# Fitting an antibody to the charged helices of CsbD

The target site on the bacterial general stress protein CsbD poses a problem of mixed chemistry. Its helices set acidic and basic side chains beside small hydrophobic patches, with an aspartate on an adjoining loop. A binder has to cover the nonpolar surface while finding partners for the charges it buries.

Target sequence: MSNESKRAEGAAEELGGKIKKGIGQLIGNEQMEAEGAAKELKGEAKQEAAKAAERVKGAIEEATGAIKNRVGHLIDNEQMQAEGRARELKGEARQKANE

Starting antibody Fv: VH: EVQLVESGGGLVQPGGSLRLSCAASGFTVSSYIMHWVRQAPGKGLEWVARIYPNGGTTRYADSVKGRFTISADTSKNTAYLQMNSLRAEDTAVYYCSREAPSIYPYMDVWGQGTLVTVSS VL: DIQMTQSPSSLSASVGDRVTITCRASQDIIRYLAWYQQKPGKAPKLLIYSASTLQSGVPSRFSGSRSGTDFTLTISSLQPEDFATYYCQQNAYSPWTFGQGTKVEIK

Folding the sequences together gives this model.
């Protein structure tokens, strides 16, 4: 592994760490809300509990896609950016379909 | 206080060279992606170049590729834009800006700009 | 390159008016859009990022929205200090590109 590759990897990890902390707080809030909604359901809306779970899954896809895109941006990797954006779009669509 | 100050602009003949400086205070340039953005008189904004000093990665607009070089000196907390083979269409106010440390890129801090005039 | 088509190119408005500026991306950019304000002789200032998130310190009369590839900046009640030129910027694909600007003038 070249020194340039090691420095690029280190820079990506440093910036990614700062981003992960912010996203972790957001994802945690989304998941707690979805779990609370499911626990309150007593057969009144199985569909609403399933939708909440799908929204959490979509939020995770969106966040992880955005992270991948951000890391690709940092290290100037077009393929990583494209894959991250595709996942971000998929997660966004999942959330929208389950409102 | 987070601040960026550009310098090095001026009048230069076509084919000439200039080096712009962007001195940062209140943060460490090595931790941020830094950009140059230019604005021709009476015109809109055009992105020029970016650098992530910690990784050494750079990217340029097609209009300046091969003529401009973005760099950083982390010991001086300063980013640079070396401009060679200047053309009349390079006449603009040149801003440096910092990219925010967030998932979604955007430019959260801007300098006041330095004017480059390329004229015979 | 992604083209950002901003409209209108200029408008005249009075204090208190609701102002709407639009930006259309030539392809899907998700939420990778920012809005900047620029006053004469000054550097641009960030207003909104991620399509709709207000930057700290920006008055709440500013808002951003997205519908597919169409993005909107709204000023709910125009103030004297809001007369400026506004730019959208996509930051999904390199090169990052700006709309051509919308100049908001006093009527």

All structures and binding effects here come from computation rather than measurement. Numbering runs sequentially along each chain. Antibody residues are marked heavy or light, and unmarked residues belong to the target. Each variant is compared with the baseline, the best design so far.

## Heavy N54Q and I103F

Heavy N54 in CDR-H2 hydrogen-bonds to E14, and heavy I103 in CDR-H3 rests against I23 and A66. With both enlarged, the binder is predicted to grip the target about as tightly. No reliable pose emerges to show how the side chains fit, and neither substitution is kept.

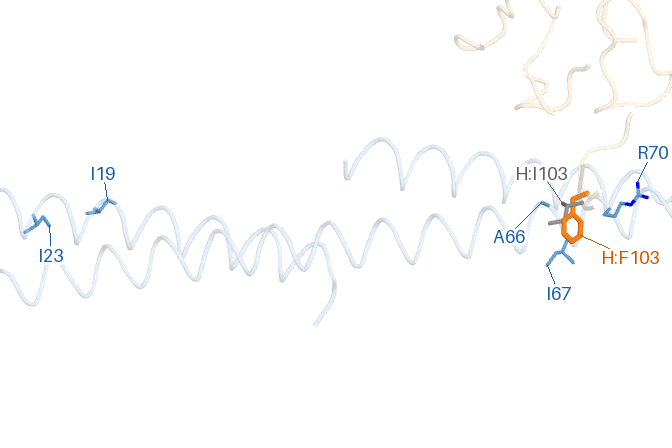
Heavy I103F near I23, A66 and I67, with the old side chain gray, the new one orange and target residues blue. Dashes in these pictures mark polar contacts in a single prediction; the text follows the consensus of the predictions, so the two can differ.

## Heavy I33L and Y52P, light Y32G

Heavy I33 (CDR-H1) and heavy Y52 (CDR-H2) cover L74, the latter also touching A11. Light Y32 (CDR-L1) hydrogen-bonds to N69 and E88. Modeling suggests that the binder loses affinity upon these substitutions. Its placement is uncertain, but removing two aromatic rings plausibly costs packing surface.

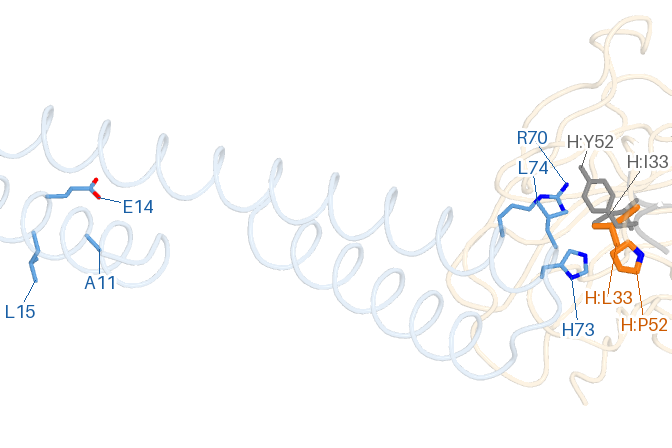
Heavy I33L and Y52P near A11, H73 and L74.

## Heavy I103V

This substitution trims a methyl group from the side chain touching I23 and A66. The predicted change in binding is negligible, so the baseline stands. Valine still reaches A66, suggesting that the I23 contact adds little.

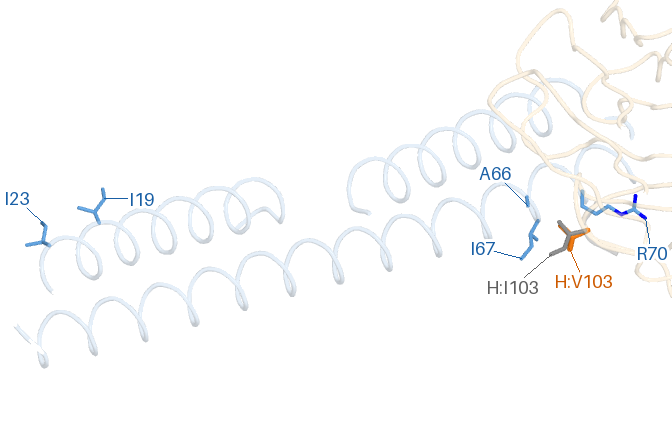
Heavy I103V near I23, A66 and I67.

## Light I30K and Y32F

Light I30 in CDR-L1 lies against R85, E88 and L89, while light Y32 bonds to N69 and E88. The variant shows poorer predicted binding. Without a dependable pose, the cause could be the new charge near R85 and L89, the missing tyrosine hydroxyl, or both.

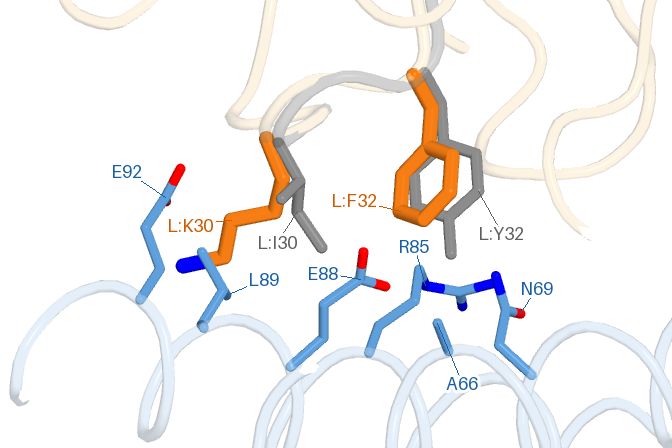
Light I30K and Y32F near N69, R85, E88 and L89.

## Heavy Y52N and S102T

Heavy Y52 leans on A11 and L74, and heavy S102 in CDR-H3 binds R70 through its backbone. This form is predicted to grip the target more tightly and becomes the baseline.

Heavy N52 now hydrogen-bonds to the L74 backbone, and heavy T102 preserves the R70 bond. Heavy T57 gains a bond to D76 and heavy P105 settles against R70, although heavy R50 releases the H73 backbone. A compact amide may suit the exposed backbone at the helix end, but the threonine could share the credit.

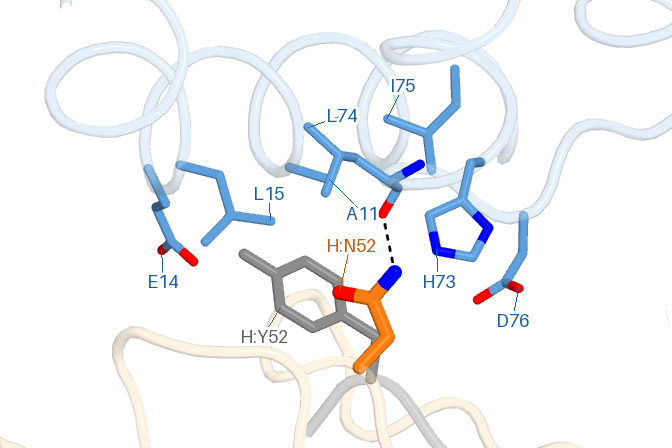
Heavy Y52N near L74, I75 and D76.

## Heavy T57H, E99D and I103L

Heavy T57 (CDR-H2) bonds to D76, heavy E99 (CDR-H3) engages R70 and H73, and heavy I103 now touches A66 and I67. The model suggests a loss of affinity.

Aspartate and leucine keep their predecessors' partners, but histidine lies against I75 and D76 without the hydrogen bond. The pose shifts, separating heavy Y104 from E88 and heavy P105 from R70. These losses may outweigh new bonds from heavy R50 to H73.

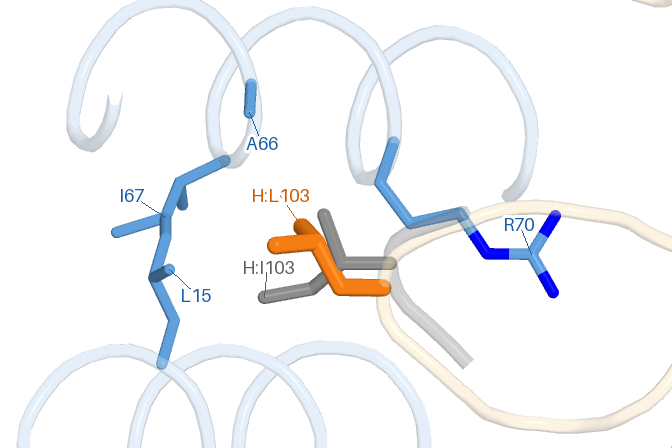
Heavy I103L near A66, I67 and R70.

## Heavy P53R and P101L, light Y32W

Heavy P53 (CDR-H2) has no consistent partner, heavy P101 (CDR-H3) grazes R70, and light Y32 bonds to N69 and E88. Predicted binding increases, and all three substitutions enter the baseline.

In a shifted pose, light W32 spreads over A66, N69 and E88 while still bonding to E88. Heavy R53 reaches the L74 backbone, heavy L101 remains peripheral, and heavy Y104 meets A66. Tryptophan's broad ring and NH donor seem suited to this mixed surface, though its contribution is not isolated.

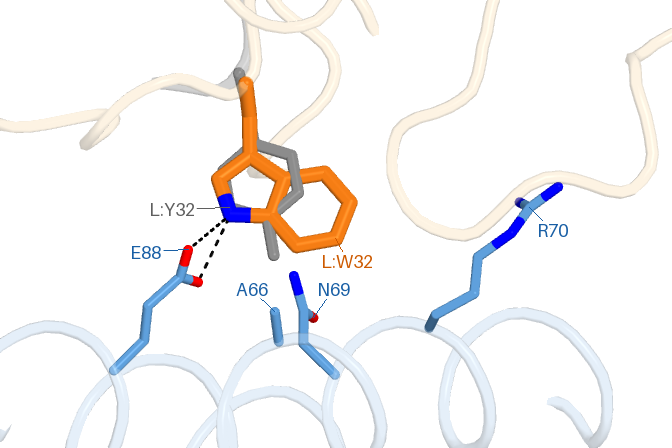
Light Y32W near A66, N69, R70 and E88.

## Heavy E99Q and P105L, light R31F

Heavy E99 and light R31 (CDR-L1) form salt bridges with R70 and E62, respectively, and heavy P105 (CDR-H3) rests on R70. The variant shows much poorer predicted binding. No pose is trustworthy, but neutral side chains cannot form those bridges, and replacing proline may loosen the loop.

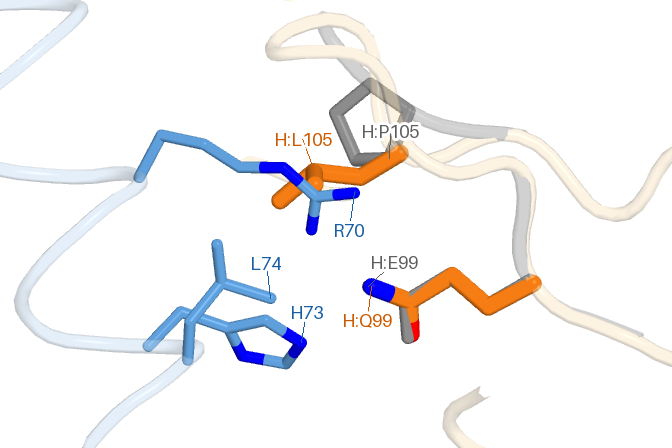
Heavy P105L and E99Q near R70, H73 and L74.

## Heavy R59W, light W32H and Y93E

Heavy R59 (CDR-H2) pairs with D76, light W32 spans A66, N69 and E88, and light Y93 (CDR-L3) lies on R85. This form is expected to hold the target less tightly.

Light E93 gains a salt bridge to R85, but heavy W59 gives up D76 and only brushes E78. Light H32 retains just E88, and the shifted pose breaks light A92's backbone bond to R85. The new charge pair apparently cannot cover these losses.

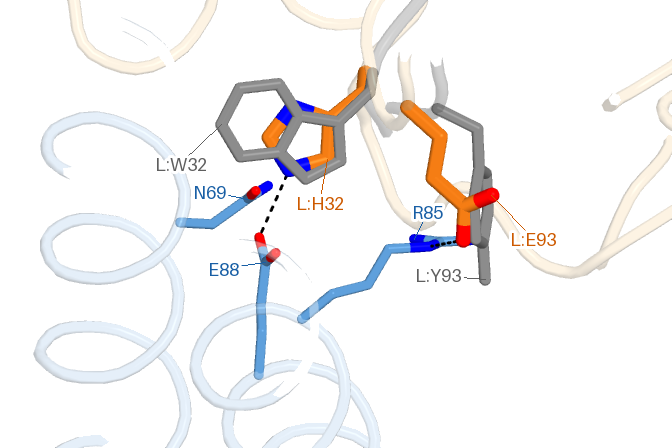
Light W32H and Y93E near N69, R85 and E88.

## Heavy R53T, T102V and P105F

Heavy R53 bonds to the L74 backbone, while heavy T102 and P105 both contact R70. Modeling suggests a large loss of affinity. The binder cannot be placed with certainty, so crowding of R70 by phenylalanine is only one possible explanation.

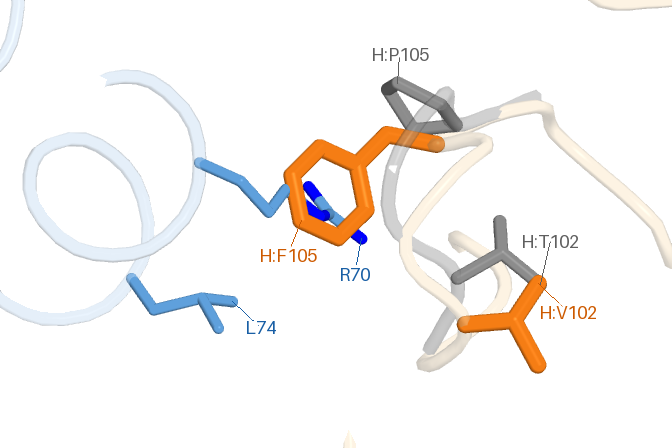
Heavy P105F and T102V near R70 and L74.

## Heavy I103W

The largest side chain replaces the isoleucine on A66 and I67. The computed effect on binding is a steep decrease.

Tryptophan lies against I67 and R70 instead. Heavy Y104 loses A66 and E88, and heavy N52 trades the L74 backbone for that of H73. This lone substitution suggests that too much bulk here displaces other contacts.

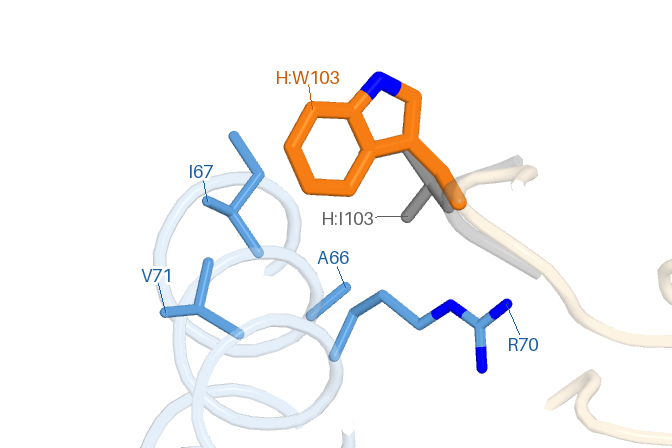
Heavy I103W near A66, I67 and R70.

## Heavy I103V on the current baseline

Valine again replaces the isoleucine, which here touches A66 and I67. Predicted binding is essentially unchanged, and isoleucine stays. Valine retains A66, heavy I33 gains L74, and light W96 leaves H73. A slightly smaller side chain appears sufficient.

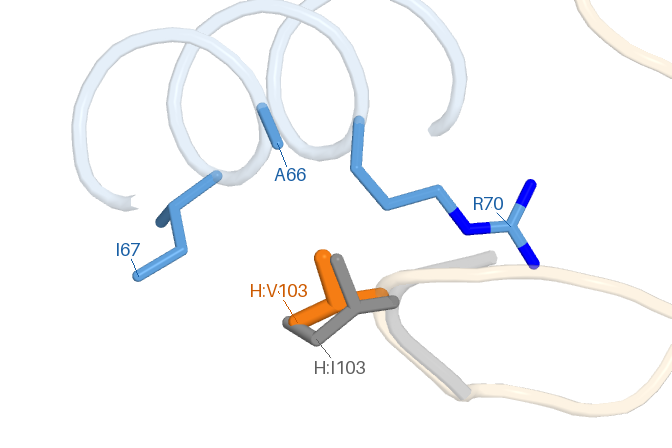
Heavy I103V near A66, I67 and R70.

## Heavy T57V

Heavy T57 touches and hydrogen-bonds to D76, and valine swaps its hydroxyl for a methyl group. This form is predicted to grip about as tightly and is not adopted. Heavy V57 still touches D76 and bonds through its backbone, which may make the hydroxyl dispensable.

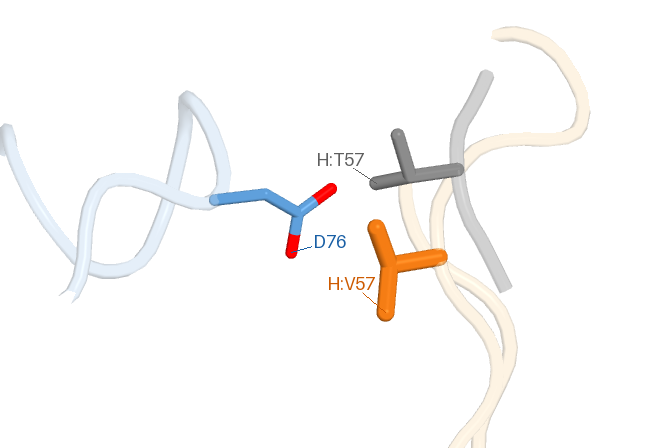
Heavy T57V beside D76.

## Heavy N52Y, T57V and P105F

Heavy N52 bonds to the L74 backbone and D76, heavy T57 also holds D76, and heavy P105 rests on R70. In the model, the binder loses much of its affinity and has no well-defined pose. Since heavy T57V alone is tolerated, suspicion falls on the two aromatic substitutions.

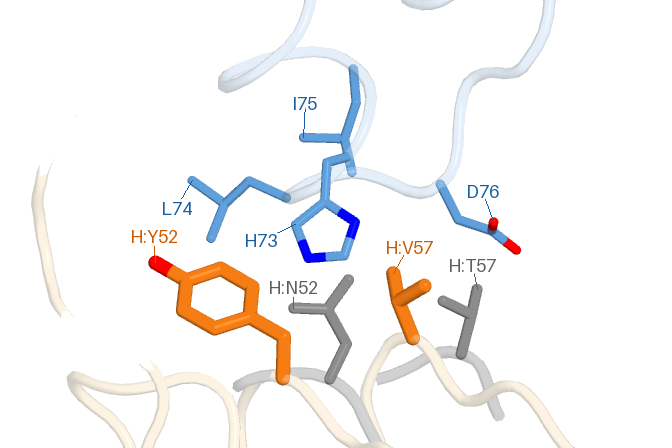
Heavy N52Y and T57V near L74, I75 and D76.

## Heavy N52K and L101P, light W32Y

Heavy N52 links the L74 backbone and D76, heavy L101 skims R70, and light W32 covers A66, N69 and E88. Predicted binding drops sharply.

Heavy K52 bonds to H73 and Q81 and pairs with D76, but heavy R50 loses its own D76 bridge. In the shifted pose, heavy P101 touches L74, light Y32 keeps only E88, and heavy Y104 loses A66 and E88. The lysine may compete with existing contacts more than it adds to them.

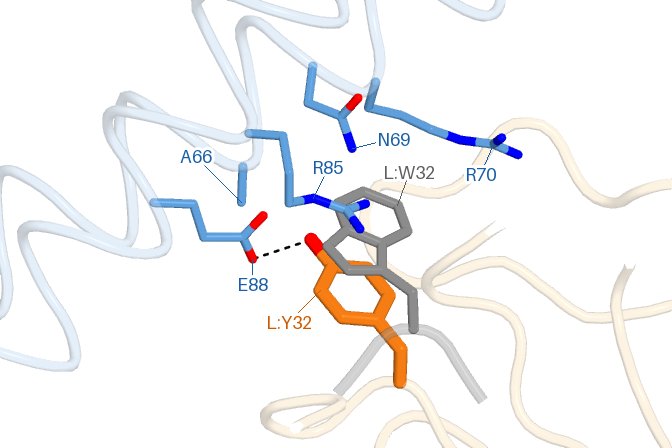
Light W32Y near A66, N69 and E88.

## Light A92N

Light A92 in CDR-L3 binds R85 through its backbone alone. The variant shows better predicted binding and becomes the baseline.

Asparagine keeps that bond, lies against R85 and adds hydrogen bonds to N69 and R85. The gain belongs to this substitution, probably because an amide can both donate and accept bonds between the two helices.

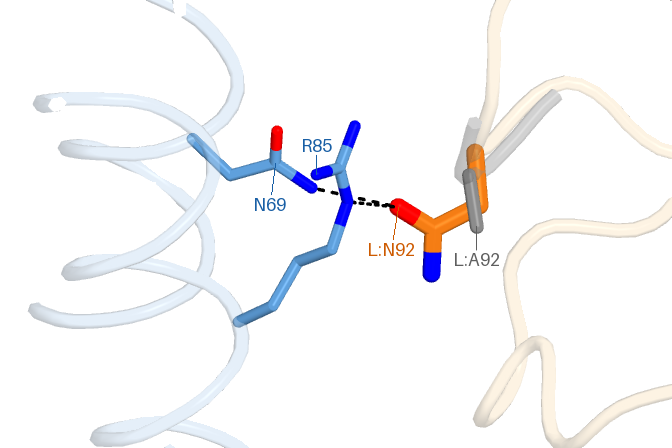
Light A92N near N69 and R85.

## What this target wants from a binder

The best design carries heavy Y52N, P53R, P101L and S102T with light Y32W and A92N. It is predicted to bind far better than the starting antibody, with a confidently modeled interface.

Final antibody Fv: VH: EVQLVESGGGLVQPGGSLRLSCAASGFTVSSYIMHWVRQAPGKGLEWVARINRNGGTTRYADSVKGRFTISADTSKNTAYLQMNSLRAEDTAVYYCSREALTIYPYMDVWGQGTLVTVSS VL: DIQMTQSPSSLSASVGDRVTITCRASQDIIRWLAWYQQKPGKAPKLLIYSASTLQSGVPSRFSGSRSGTDFTLTISSLQPEDFATYYCQQNNYSPWTFGQGTKVEIK

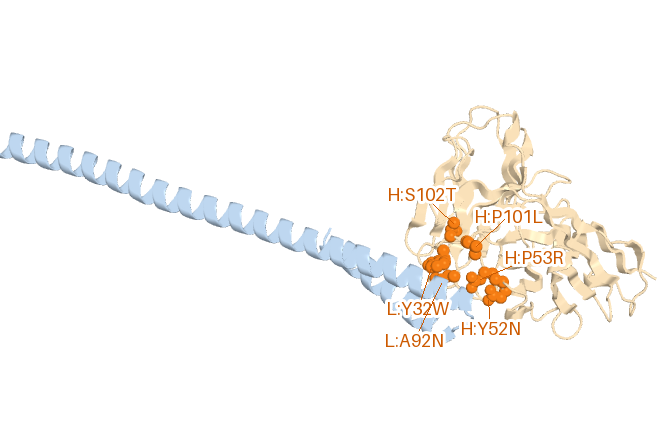
The final complex, with the target pale blue, the binder pale orange and the changed side chains as orange spheres.

The predictions favor retaining complementary charges: heavy E99 for R70, heavy R50 and R59 for D76, light R31 for E62, and light framework R66 for E92. Backbone bonds from heavy A100 and T102 also hold R70, with heavy P105 alongside.

They favor small amides at heavy 52, facing the L74 backbone and D76, and at light 92, facing N69 and R85. Tryptophan at light 32 and tyrosine at heavy 104 each combine packing on A66 with a bond to E88. Isoleucine or valine suits heavy 103, and threonine or valine suits heavy 57.

The clearest substitution to avoid is tryptophan at heavy 103. Evidence from combined substitutions also argues against removing salt bridges, shrinking light 32, enlarging heavy 52 or replacing heavy P105. New contacts are expected to help most when they leave the existing network intact.